# Reshaping a nanobody loop against a CRISPR-associated protein

The surface this nanobody covers is made of helices, exposed strands and nearby loops, with glutamates alongside hydrophobic side chains. It belongs to a CRISPR-associated protein from Ignavibacteria, of which the sequence here may be a single domain.

Target sequence: MQKFLINYTNHPSNKWSVEQTEDALQQWTGIIDFAFPVIEPEWNREELETTFNNFLEEVKEMMACEGRELESADFLVMGDFRYTYYTVNRLKEMGLLVFSHAGRRNVVETDNKTISQFKFIRFVEYF

Starting nanobody: QVKLQESGGGLVQPGESLTLSCAVSVRISSMSEVGWYRQAPGKQREMVASIDSDGKINYLDSVKGRFTVSRDNTKNTVKLQMNSLKPEDTAIYYCNAVRKRRHSKAFYWGQGTQVTVSS

Predicted starting complex, target first:
Amino acid sequence: MQKFLINYTNHPSNKWSVEQTEDALQQWTGIIDFAFPVIEPEWNREELETTFNNFLEEVKEMMACEGRELESADFLVMGDFRYTYYTVNRLKEMGLLVFSHAGRRNVVETDNKTISQFKFIRFVEYF
Amino acid sequence: QVKLQESGGGLVQPGESLTLSCAVSVRISSMSEVGWYRQAPGKQREMVASIDSDGKINYLDSVKGRFTVSRDNTKNTVKLQMNSLKPEDTAIYYCNAVRKRRHSKAFYWGQGTQVTVSS
Repeated sequence: MQKFLINYTNHPSNKWSVEQTEDALQQWTGIIDFAFPVIEPEWNREELETTFNNFLEEVKEMMACEGRELESADFLVMGDFRYTYYTVNRLKEMGLLVFSHAGRRNVVETDNKTISQFKFIRFVEYF
Repeated sequence: QVKLQESGGGLVQPGESLTLSCAVSVRISSMSEVGWYRQAPGKQREMVASIDSDGKINYLDSVKGRFTVSRDNTKNTVKLQMNSLKPEDTAIYYCNAVRKRRHSKAFYWGQGTQVTVSS
């Protein structure tokens, strides 16, 4: 069964390292980017719920364009703590697989600045 | 379902040419953008050349005048003509297609083809 990864983060997949992309393509047939929304400080459950429901409908539409059901989508979710928690819980309640990624941060210092570089290691399912 | 298959990579000497080809399993006209990316060891993947649905072409500055991207909507292929190759062009080259919708972008990738320009 062909599965797609829904990239619900602010890291567009065309900007991923090749290592991350190759690892994903061993598990998923394709990657569909949805930008992680800006969550306003004053939002409560109702705004999060509406935002999630709109996202889910858009995912259903995109999966239908690929000739697939929602169950063929796995999710990569990273962003605002409140909305990420809400989203992961909602998706897991529906029996869908939800991932984050794990990596190492390499710090390189130069004369006038510190550069922090992220190295992707693997995708990790939320438990 | 969208599948992309690259061919034409290989080992060449500096100054030589290669043509990369990408077979696309759906009509290229249904894509918002098609093109080529590359990644050299230890570097970030970068866009090399693209053609959008209006036919507008974009190139990475370092390849302008040496590389030419084209598409054939009849044969459903995307090509990258690479002339005057340099050692710094050594990389894995990936065919890429993008389908845009209101709030999403689907990126489709081939498995890549190696281009090595000997030093």

All structures and outcomes here are computed from models of the interface, not measured. Residues are numbered sequentially along each chain, without an antibody scheme. Each candidate mutates the nanobody's CDR3 loop and is compared with the template, the best design so far.

## 1. F107D and Y108Q

The binder's F107 rests on target N14 and D33, its backbone hydrogen-bonded to I31, while Y108 hydrogen-bonds to E66. Can smaller polar residues do their work?

Predicted affinity falls sharply, and no reliable pose emerges. Losing both rings and placing a negative charge near target D33 are plausible causes. The starting design remains the template.

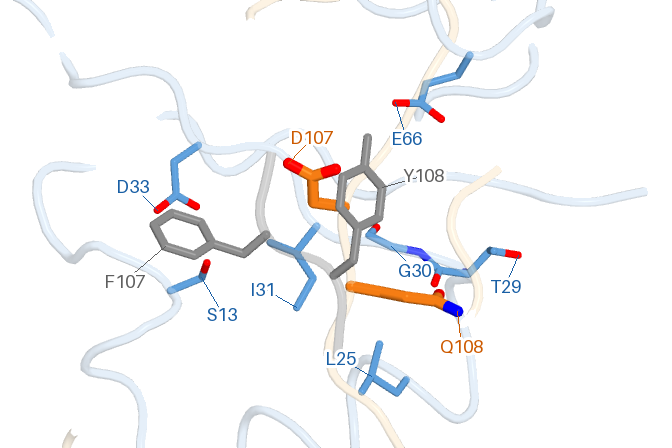
F107D and Y108Q, overlaid on the earlier pose near target D33 and E66, with old side chains gray, new ones orange and target residues blue. The close-ups each come from a single predicted structure, whose polar contacts are dashed; the text counts only contacts that most of the models share.

## 2. H103S

The binder's H103 lies against target E58 and hydrogen-bonds to it. How much does its ring matter?

The modelled interaction is essentially unchanged, so the template stays. Serine hydrogen-bonds to E58 through both side chain and backbone, and binder R102 now leans on that glutamate, apparently making the ring dispensable.

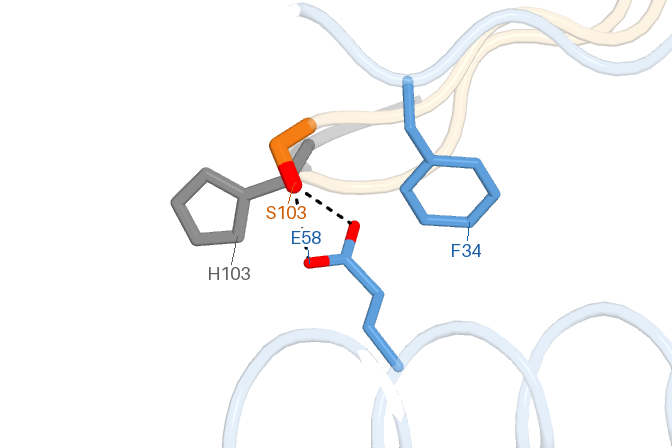
H103S beside target F34 and E58.

## 3. A106L and F107W

Binder A106 touches only target I32, and F107 sits on N14 and D33. Is there room to enlarge both?

The modelled interface improves greatly, making this the new template. L106 reaches target F4, G30, I32, M62 and E66. W107 keeps the N14 contact and the backbone bond to I31, and adds a hydrogen bond to D33. Binder Y108 also settles against F4 and T29. Leucine probably fills a hydrophobic hollow while tryptophan supplies a hydrogen-bond donor, though their shares cannot be separated.

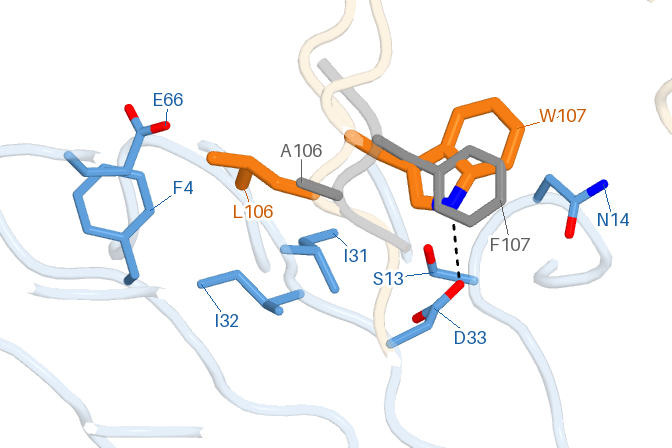
A106L and F107W among target F4, N14, I32 and D33.

## 4. R99Q and R101L

Binder R99 forms a salt bridge with target E66, and R101 lies along M62 and C65. What happens with neutral residues at both positions?

The modelled interaction gets much weaker, with no trustworthy placement of the nanobody. Removing positive charges beside an acidic helix may be responsible. Neither mutation is kept.

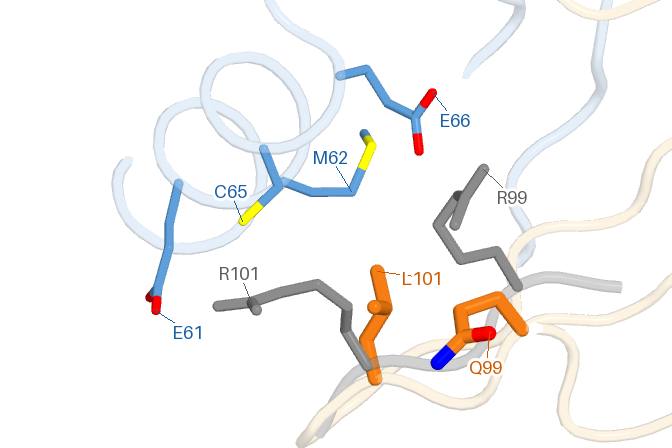
R99Q and R101L near target M62, C65 and E66.

## 5. R101K and S104D

Binder R101 again starts on target M62 and C65, while S104 touches F34. Does the site accept lysine and aspartate?

Predicted affinity drops steeply, and the template stands. The pose is too uncertain to read contacts from, but aspartate could be repelled by the target's nearby D33 and E58.

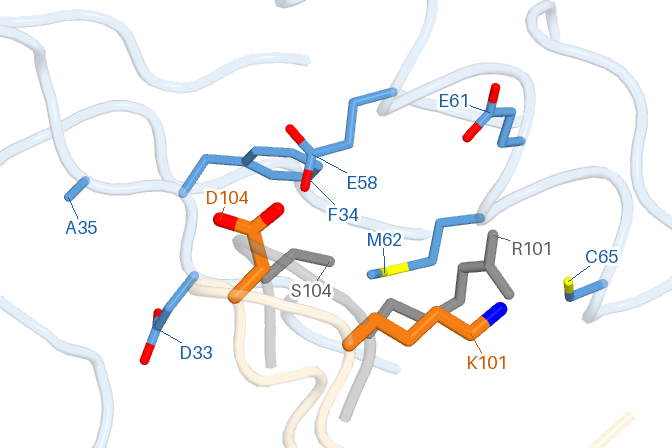
R101K and S104D near target D33, F34, E58 and M62.

## 6. R101H

This time only binder R101 changes, giving up its long side chain on target M62 and C65. How does histidine compare?

The modelled interface improves, and the template takes on H101. The ring sits against E61 and M62, while binder R102 and H103 add contacts with E58. A compact ring may let this stretch of loop settle better on the helix.

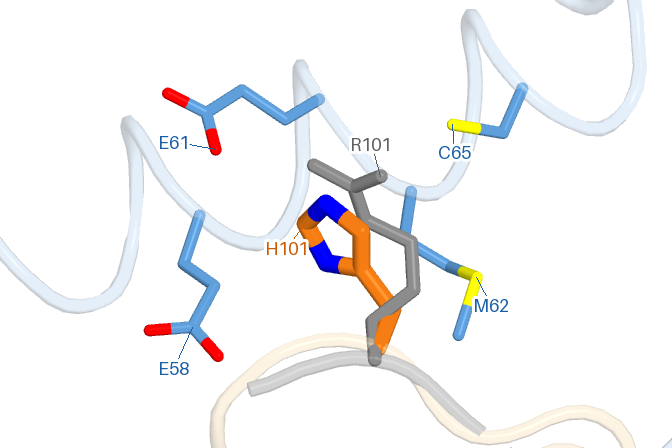
R101H beside target E61, M62 and C65.

## 7. H101Y and R102L

Binder H101 touches target E61 and M62; R102 lies on E58 and forms a salt bridge with E61. What do a larger ring and a hydrophobic neighbor bring?

Predicted affinity falls, so both are dropped. Y101 moves toward C65 and hydrogen-bonds to E66, but L102 only grazes E58. The lost salt bridge may outweigh the tyrosine's new contacts.

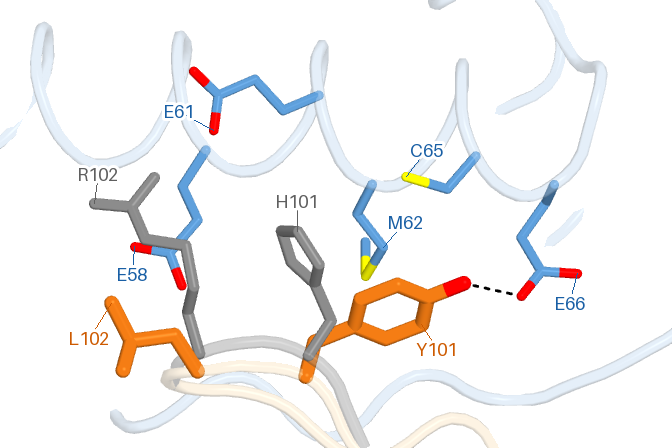
H101Y and R102L along target E58, E61 and E66.

## 8. S104N and L106S

Binder S104 rests on target F34, and L106 on F4, G30, I32 and E66. Will asparagine and serine serve instead?

The modelled interface deteriorates badly, leaving no dependable pose, and the template is retained. Serine would leave the leucine's hollow largely empty, although asparagine may share the blame.

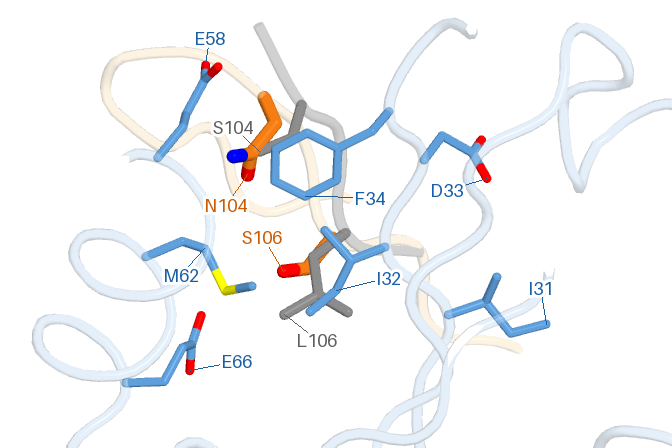
S104N and L106S near target I32, F34 and M62.

## 9. H103K and S104G

Binder H103 hydrogen-bonds to target E58, next to S104 on F34. What follows from lengthening one side chain and removing the other?

The modelled interaction gets stronger, and this candidate becomes the template. K103 spans F34 and E58, while G104 only brushes I32, D33, F34 and M62. Binder H101 gains contact with C65, and R102's salt bridge switches from E61 to E58. Glycine may ease the loop's turn as lysine takes over covering F34, but neither is tested alone.

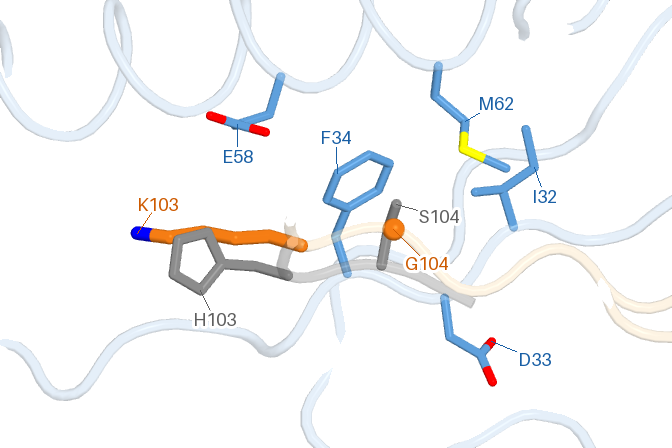
H103K and S104G beside target F34 and E58.

## 10. R99N and G104A

Binder R99 pairs with target E66, and G104 skims the surface around F34. Can the loop take a shorter residue at 99 and a methyl group at 104?

Predicted affinity falls a long way, leaving the template in place. A104 touches F34, but N99 hardly reaches E66, and binder H101 and R102 lose packing on the helix. The missing salt bridge and a displaced turn could both contribute.

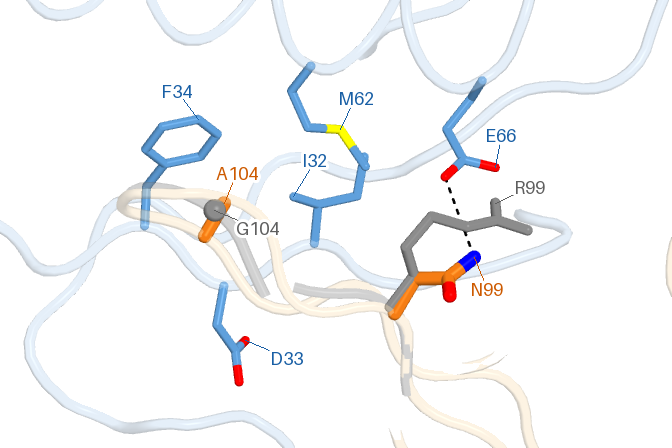
R99N and G104A near target F34 and E66.

## 11. G104A and W107Y

Binder G104 lies lightly over target F34, while W107 hydrogen-bonds to I31 and D33. How does alanine fare with tyrosine as its partner?

The modelled interaction weakens markedly, and the candidate is set aside. A104 meets F34 and M62. Y107 touches N14 and D33 but makes neither hydrogen bond, and framework Y94 loses its bond to target E22. The loop's grip on the strand seems to have loosened.

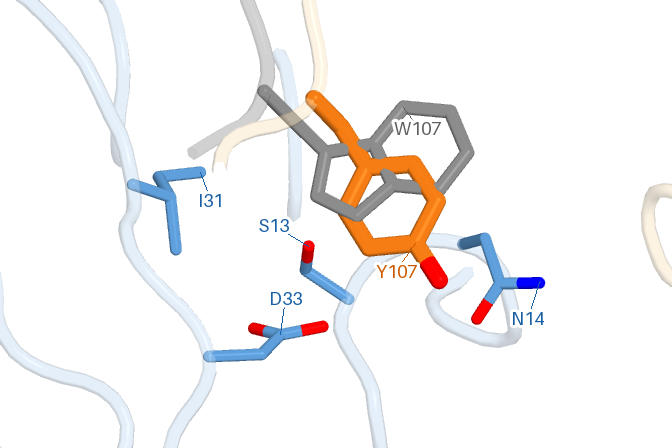
W107Y near target N14, I31 and D33.

## 12. R99Y and R102I

Binder R99 and R102 form salt bridges with target E66 and E58, respectively. Can uncharged bulk substitute?

The modelled interface deteriorates severely, so the arginines stay. Y99 lies on M62, and I102 on E58 and E61. Binder K103 picks up a salt bridge with E58, but L106 and Y108 lose some packing. Shape alone seems a poor replacement for charge here.

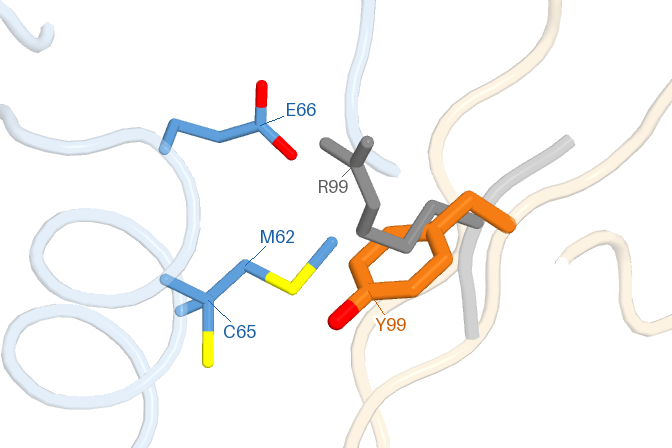
R99Y near target M62, C65 and E66.

## 13. R99M and Y108W

Both binder residues engage target E66: R99 by a salt bridge, and Y108 by a hydrogen bond while also covering F4, T29 and G30. Do methionine and tryptophan suit these places?

Predicted affinity is far lower, and the template holds. M99 scarcely meets M62 and E66, and W108 makes only glancing contact with E66. Without the arginine's charge or the tyrosine's hydroxyl, that glutamate probably lacks a good partner.

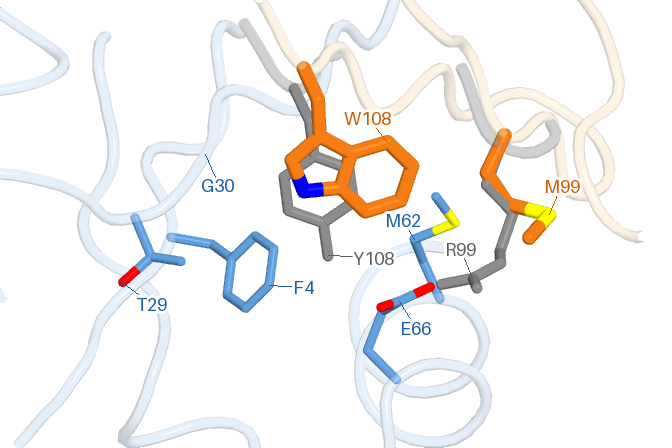
R99M and Y108W around target F4, T29 and E66.

## 14. R102K and G104F

Binder R102 pairs with target E58 and touches E61, while G104 has little contact. What if the charge is kept and a ring added?

The modelled interaction gets much weaker, and neither mutation carries forward. K102 forms a salt bridge with E61, and F104 contacts I32, F34, E58, V59 and M62. Yet binder H101 leaves E61, Y108 leaves F4, and Y94 loses its bond to E22. The ring may wedge the nanobody out of position.

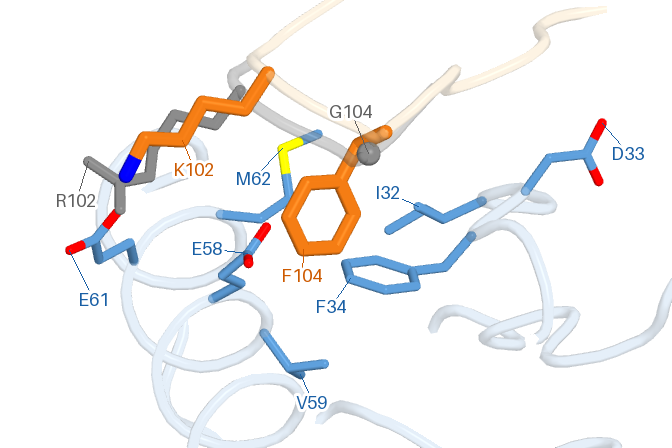
R102K and G104F among target I32, F34, E58 and E61.

## 15. G104R

Binder G104 barely meets target F34 and M62, with acidic E58 close by. Does arginine belong here?

Predicted affinity falls, so glycine stays. R104 lies on F34 and M62 and forms a salt bridge with E58, but the pose shifts. The framework gains contacts with target W16, T21 and L25, while its Y37 leaves N14 and its R45 leaves V18. Making room for arginine apparently costs more than the salt bridge returns.

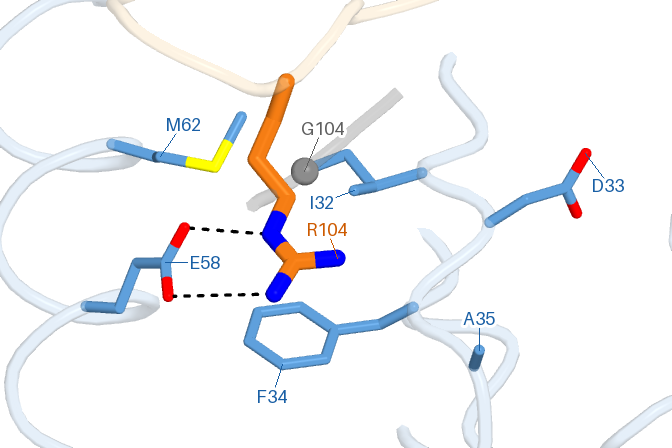
G104R near target F34, E58 and M62.

## What this target wants

The best design is candidate 9, carrying R101H, H103K, S104G, A106L and F107W. Its modelled interface is confidently placed and far better than the starting one.

Final nanobody: QVKLQESGGGLVQPGESLTLSCAVSVRISSMSEVGWYRQAPGKQREMVASIDSDGKINYLDSVKGRFTVSRDNTKNTVKLQMNSLKPEDTAIYYCNAVRKHRKGKLWYWGQGTQVTVSS

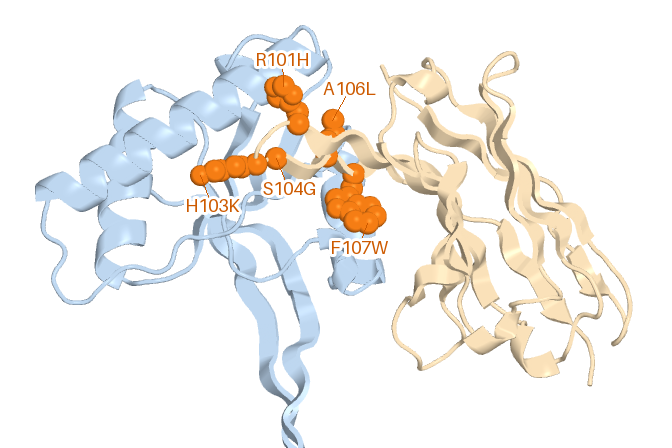
The final complex, with the target pale blue, the binder pale orange and the mutated side chains as orange spheres.

Along the target's strand, the predictions favor a hydrophobic leucine at binder position 106, reaching F4, I32 and M62, and tryptophan at 107, hydrogen-bonded to D33. The backbones of binder K105 and W107 pair with D33 and I31, while Y108 covers F4 and bonds to E66. The unmutated framework holds the target's N14, V18, T21 and E22.

Facing the acidic helix, they favor arginines at binder positions 99 and 102 for E66 and E58, a compact histidine at 101, and lysine at 103 followed by glycine at 104. They disfavor replacing those arginines, putting small polar residues at 106 to 108, and crowding 104. Most of this evidence comes from paired mutations, so it describes combinations more securely than single residues.